Shaping a minibinder against an insect single-stranded DNA-binding protein

A lone phenylalanine sits in a loop beside a run of strands bearing several arginines. This is the site that a 69-residue, three-helix minibinder faces on its target, the single-stranded DNA-binding protein from Pterygota.

Target sequence: MEKTLNEVTLLGRVGGEPQKRGTEEHPVVIFSLATHTNYKYDTGEFVQRTDWHRICVFKPTLRDTVYTYLKKGQRVYVSGRLTYGEIKDEAGNPRTTTAIVADDVIFFQSDSS

Starting binder: EYYTLEEVIAIGRETAETEESYDMYMMAAVVIEEENEAGGNDGISRKQLASLLDFAREQDREMREARNS

Backbone model:
Amino acid sequence: MEKTLNEVTLLGRVGGEPQKRGTEEHPVVIFSLATHTNYKYDTGEFVQRTDWHRICVFKPTLRDTVYTYLKKGQRVYVSGRLTYGEIKDEAGNPRTTTAIVADDVIFFQSDSS
Amino acid sequence: EYYTLEEVIAIGRETAETEESYDMYMMAAVVIEEENEAGGNDGISRKQLASLLDFAREQDREMREARNS
């Protein structure tokens, strides 16, 4: 079979407290991650754009670590893969869902005290 | 009728054949539930659940076809 590659790496800040969803037998931990891009327009105007990434953690040890220790506002490095779902809306039209499934999350803790 | 995300995830366990198709199902369910919350609804409709289950079956069929090629 043809070999392919699907890898994503992100460095950003956690937008809210991680949530644990699903069942006790099969949980998933979810958080949002903000990254920023700065643009300079031809007019000389500077604009910062923020992208919000949905991060899903299924790996048992990693998801438990993320749920227990990750806090809103923390700086994290995420590596994983892009995933897509294709479902139909109420009208029967196809639509695409997306999330990043994390393989690793590395915490950067700010020491303020 | 609306289902909680937790109910939807449990239901999908009976449909998905592989851990990968189940993870993809769970990811899609999470996205739908979050979008519904943004629109003022809590949970996942029966029609959305049916679509998620069809998605899981489609993923499983594609994986079986890949193994056979």

Every structure and outcome here comes from computation, with nothing measured in the laboratory. Each round makes its substitutions in the template, the best binder so far.

1. What does p.Asp23His do in helix 2? Predicted affinity falls. The aspartate lies against target Phe58, whereas the histidine variant cannot be placed reliably, so its contacts offer no explanation.

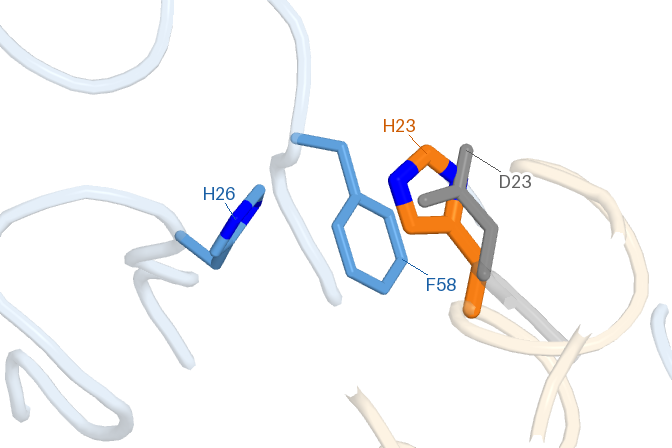
The p.Asp23His substitution, with the old side chain gray, the new one orange, and target His26 and Phe58 blue. These views use one predicted model apiece and draw its polar contacts as dashes; some don't hold up in repeat predictions, and the text doesn't count them.

2. How does helix 1 take p.Ile9Lys? The variant is a far poorer predicted binder. Isoleucine rests on target Gly22, and with lysine the binding arrangement becomes uncertain. A charged side chain may be ill suited to covering the backbone that glycine leaves exposed.

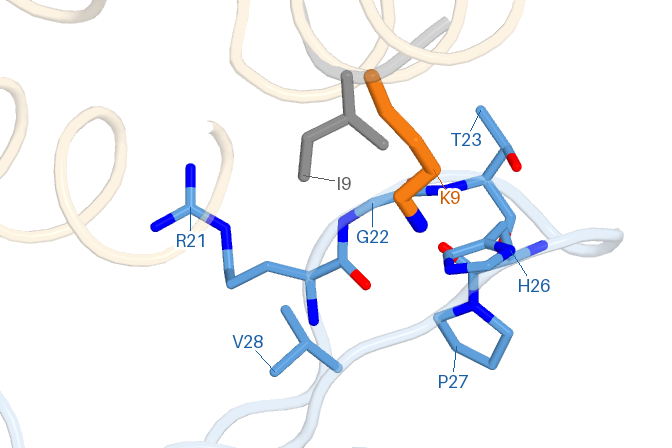
The p.Ile9Lys variant laid onto the earlier pose, near target Arg21, Gly22 and Thr23.

3. What comes of pairing p.Met27Phe with p.Glu33Gln in helix 2? The pair comes out behind in the prediction. In the template, Met27 meets target Thr83, Tyr84 and Ala99, while Glu33 forms a salt bridge with target Arg21. The variant has no dependable placement, and either the rigid ring or the lost charge could be responsible.

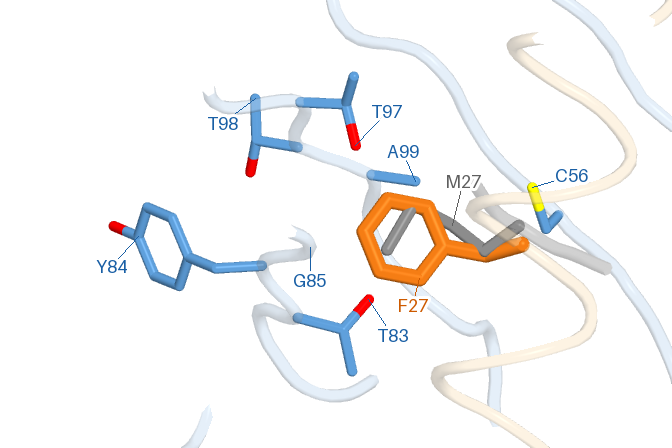
The p.Met27Phe substitution beside target Thr83, Tyr84 and Ala99.

4. And what about p.Met27Ile alone? Predicted affinity rises sharply, and this becomes the template. The side chain leaves target Thr83, Tyr84 and Ala99 for Cys56 and Phe58. Compact, branched isoleucine probably fits this nonpolar patch better than flexible methionine fits its former neighbors.

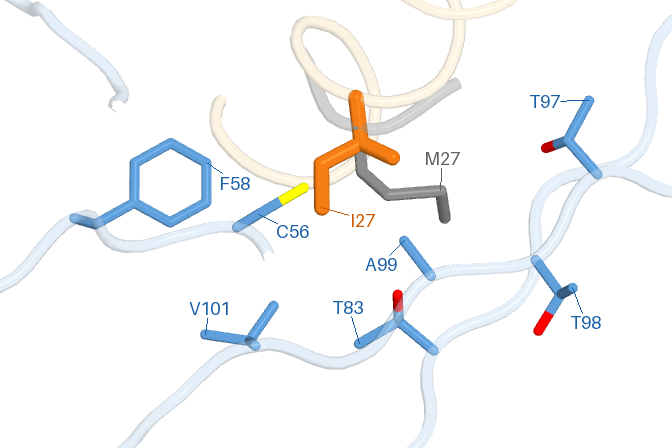
The p.Met27Ile substitution among target Cys56, Phe58, Thr83 and Ala99.

5. What follows from p.Glu19Lys, a charge reversal in helix 2? The modelled interface deteriorates greatly. Glutamate grazes target His26, lysine instead grazes Phe58, and binder Asp23 loses its hydrogen bond to target His26. Added positive charge may also be unwelcome near so many target arginines.

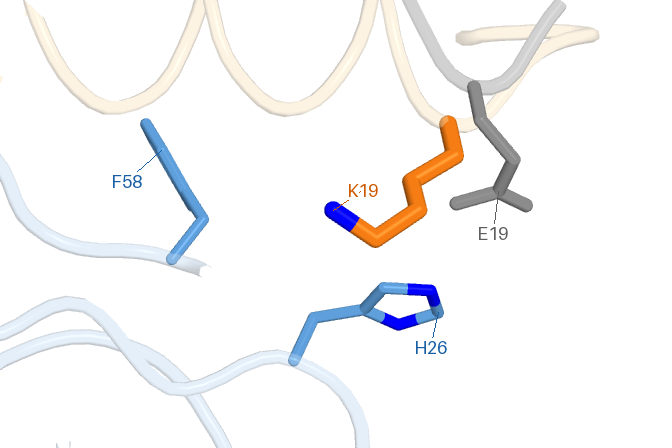
The p.Glu19Lys substitution with target His26 and Phe58.

6. How do p.Arg13Leu in helix 1 and p.Ser51Ala in helix 3 fare together? They are predicted to weaken binding. Leucine meets target His26 more fully than arginine does, but alanine lacks the hydroxyl that bonds to the backbone of target Lys88. Binder Ala28 gains contact with target Ile87, while binder Asp23 loses its bond to target His26 and binder Phe55 leaves target Glu86. Neither substitution can be blamed alone.

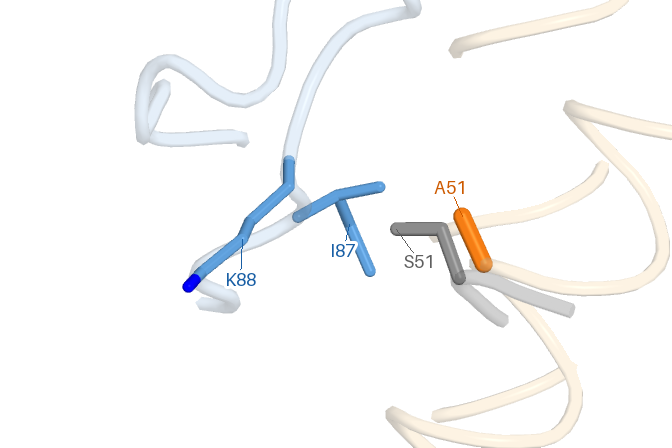
The p.Ser51Ala substitution beside target Ile87 and Lys88.

7. What happens when p.Met24His accompanies p.Ile27Met in helix 2? Predicted affinity falls steeply. The template sets Met24 against target Thr83 and Ile27 against target Cys56 and Phe58, but the variant's position is unresolved. Round 4 suggests that restoring methionine is costly; the histidine's share is unknown.

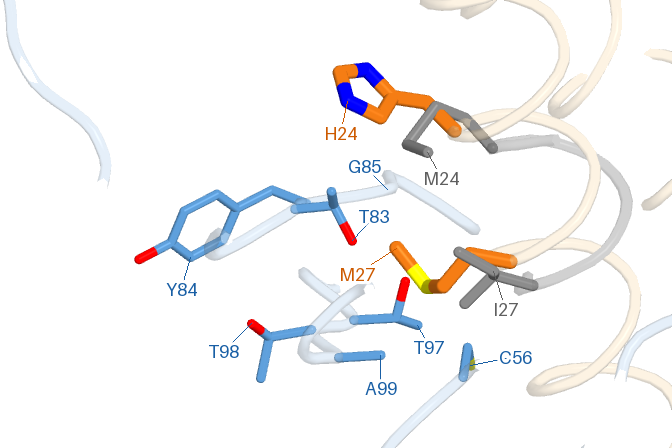
Both p.Met24His and p.Ile27Met, near target Cys56, Thr83 and Tyr84.

8. Does p.Tyr22Phe in helix 2 make a difference? Predicted affinity holds about level, and the template stays. Either ring leans on target His26, so the hydroxyl seems dispensable. A new contact between binder Val30 and target Arg21 brings no evident benefit.

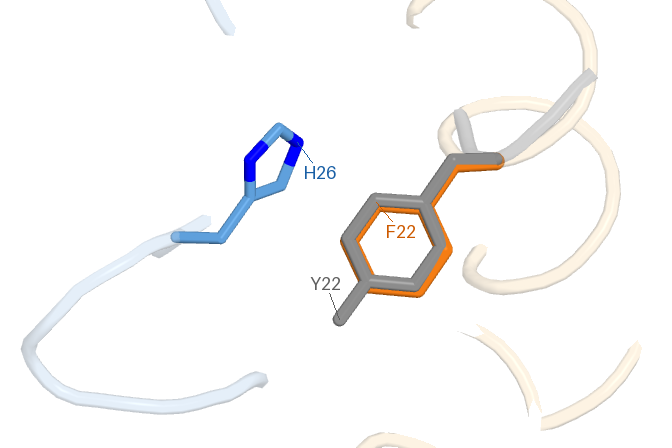
The p.Tyr22Phe substitution next to target His26.

9. Where does p.Arg13Val leave the design? It comes out behind in the prediction. Both side chains only brush target His26, but binder Ile9 loses contact with target Thr23, and binder Asp23 its bond to target His26. That bond also disappears in round 6, so arginine may support it indirectly.

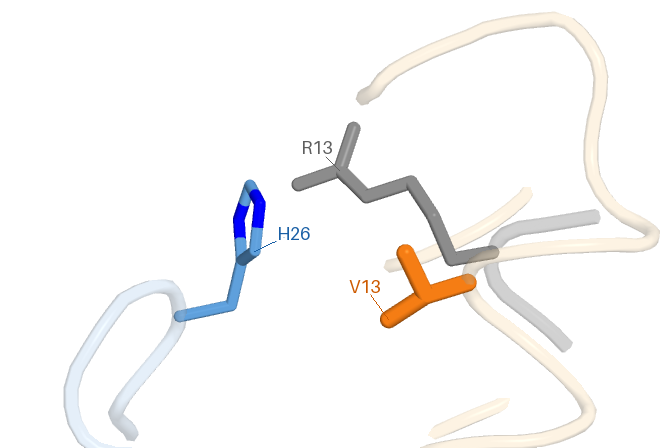
The p.Arg13Val substitution with target His26.

10. What is the effect of p.Leu5Asn in helix 1? The modelled interface deteriorates. Leucine lies along target Arg21, which the polar asparagine hardly reaches. Binder Val30 and Ser51 gain contact with target Arg21 and Ile87 respectively, but binder Ile9 leaves target Thr23, and binder Met26 leaves target His26 and Val28. Leucine may help seat this region.

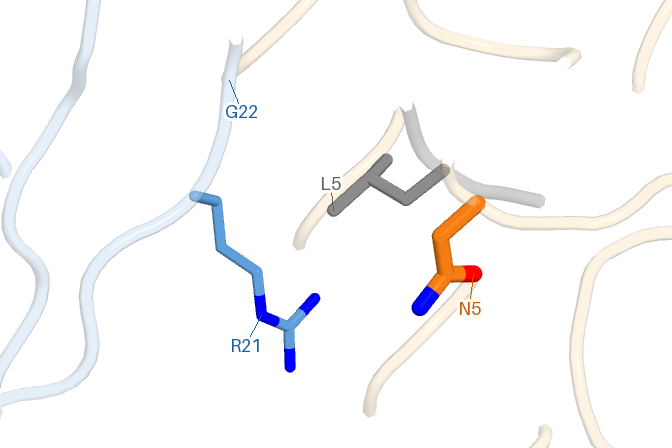
The p.Leu5Asn substitution near target Arg21 and Gly22.

11. How does p.Leu5Ala compare with the template? It is a much poorer predicted binder. Where leucine meets target Arg21, the alanine variant yields no trustworthy arrangement. Since alanine is nonpolar and favors helices, the missing ingredient is probably leucine's bulk.

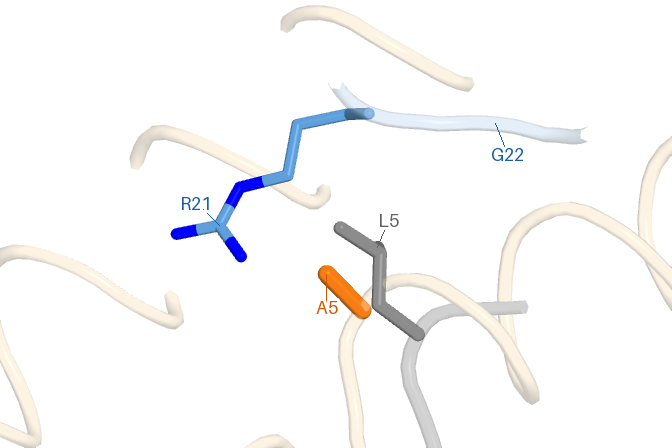
The p.Leu5Ala substitution near target Arg21 and Gly22.

12. What do p.Met26Phe in helix 2 and p.Lys47Glu in helix 3 bring? Together they are predicted to weaken binding greatly. Phenylalanine keeps methionine's contacts with target His26, Val28 and Phe58 and adds Gly22, though binder Ile9 loses target Thr23. Lysine touches target Glu90 and bonds to its backbone, whereas glutamate finds no lasting partner. Charge repulsion and crowding by the ring are both plausible causes.

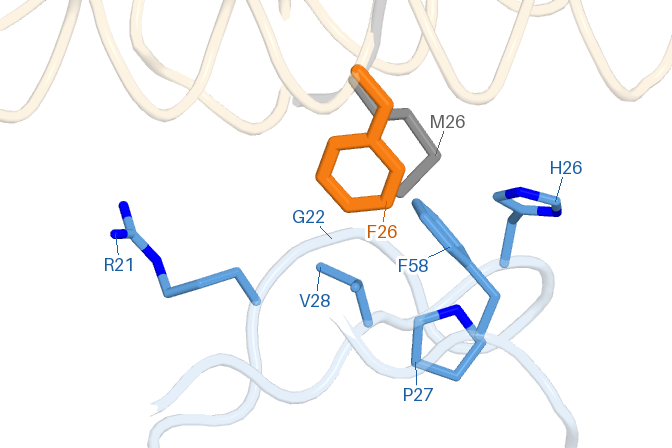
The p.Met26Phe substitution among target Gly22, His26, Val28 and Phe58.

13. How does the binder respond to p.Val30Tyr in helix 2 with p.Phe55Lys in helix 3? It comes out far behind in the prediction. Valine covers target Ile30 and phenylalanine covers target Gly85 and Glu86, but the variant cannot be positioned with confidence. Tyrosine may be too large, or lysine a poor replacement for a flat ring.

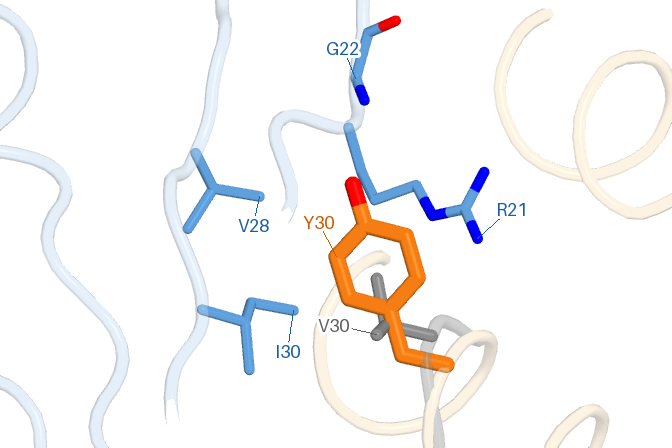
The p.Val30Tyr substitution near target Arg21, Val28 and Ile30.

14. What does p.Glu34Pro do in helix 2? Predicted affinity falls a long way. Glutamate forms a salt bridge with target Arg54, and the proline variant has no reliable placement. Proline removes the charge and tends to disrupt helices, and either effect could matter.

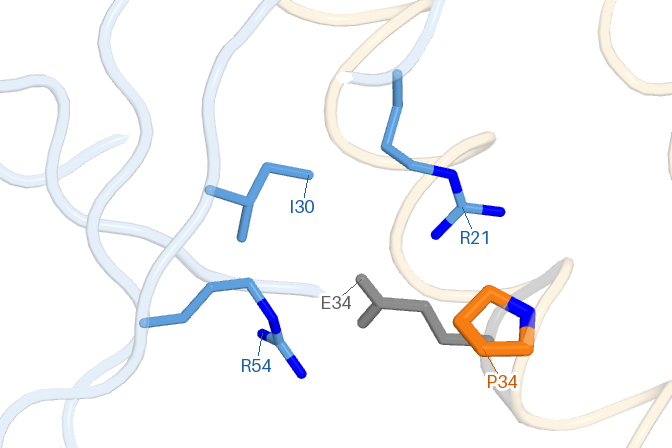
The p.Glu34Pro substitution with target Arg21, Ile30 and Arg54.

15. What results from p.Ile9Leu in helix 1 plus p.Ile32Val in helix 2? The variant is a better predicted binder and becomes the template. Position 9 still meets target Gly22 and Thr23, and position 32 still meets target Ile87. Binder Met26, Val30 and Leu52 gain contact with target Gly22, Arg21 and Ile87 respectively, while binder Leu5 leaves target Arg21. Small changes of shape may let the helices settle better, though neither substitution can claim the credit alone.

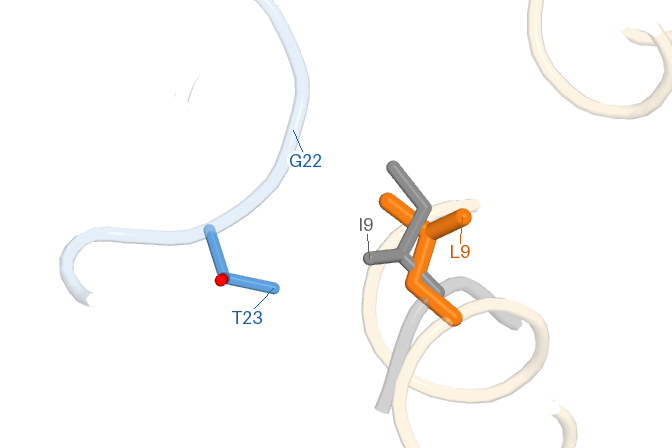
The p.Ile9Leu substitution beside target Gly22 and Thr23.

16. How does p.Glu6Gln in helix 1 turn out? The modelled interface improves, and the substitution is carried forward. Glutamate has no consistent partner, whereas glutamine bonds to the backbone of target Gly22. The likely advantage is that an amide can donate a hydrogen bond, which a charged carboxylate cannot.

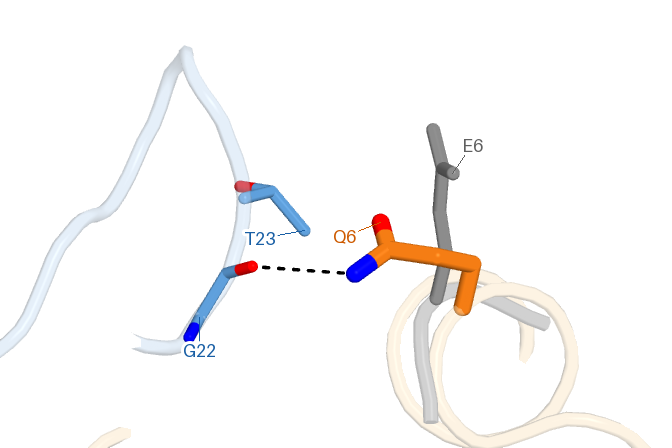
The p.Glu6Gln substitution beside target Gly22 and Thr23.

17. What about the opposite exchange in helix 3, p.Gln48Glu? Predicted affinity is essentially unchanged, so the template stays. A hydrogen bond to target Glu90 gives way to neighboring negative charges. That looks unfavorable, and the contacts do not explain why it is tolerated.

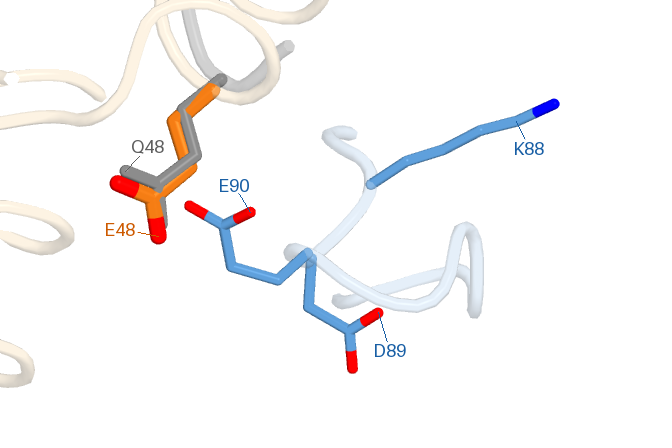
The p.Gln48Glu substitution near target Lys88, Asp89 and Glu90.

The best design overall comes from round 16. It carries p.Glu6Gln, p.Ile9Leu, p.Met27Ile and p.Ile32Val, and is a far better predicted binder than the start, with a confidently modelled interface.

Final binder: EYYTLQEVLAIGRETAETEESYDMYMIAAVVVEEENEAGGNDGISRKQLASLLDFAREQDREMREARNS

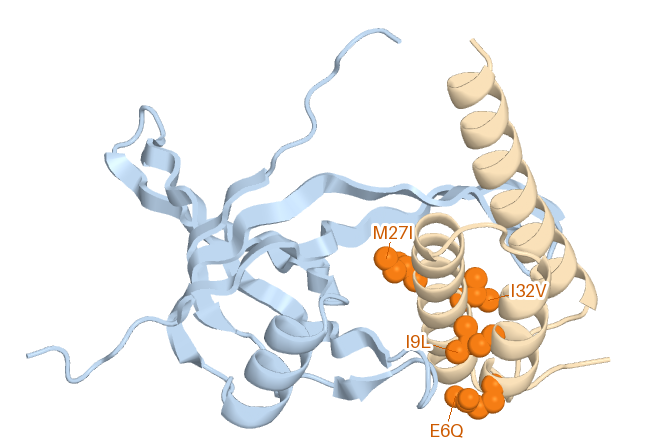
The final complex, with the target pale blue, the binder pale orange, and side chains that differ from the start as orange spheres.

So what does this target want? The predictions favor a nonpolar face on helix 2, with branched Ile27 against target Cys56 and Phe58, flanked by binder Met24, Met26 and valines 30 to 32. Position 22 accepts tyrosine or phenylalanine. Acidic residues border this face in the final model: binder Glu19 and Asp23 bond to target His26, Glu20 pairs with target Arg81, Glu33 and Glu34 with target Arg21, and Glu35 with target Arg95.

On helix 1, the predictions favor Gln6 bonding to the backbone of target Gly22, nonpolar Leu9 alongside, and keeping Leu5 and Arg13, perhaps as indirect support. Helix 3 offers Ser51 to the backbone of target Lys88, Leu52 to target Ile87 and Phe55 to target Gly85, though none of these is tested alone. The predictions disfavor lysine at binder positions 9 and 19, smaller side chains at 5, histidine at 23 and proline at 34.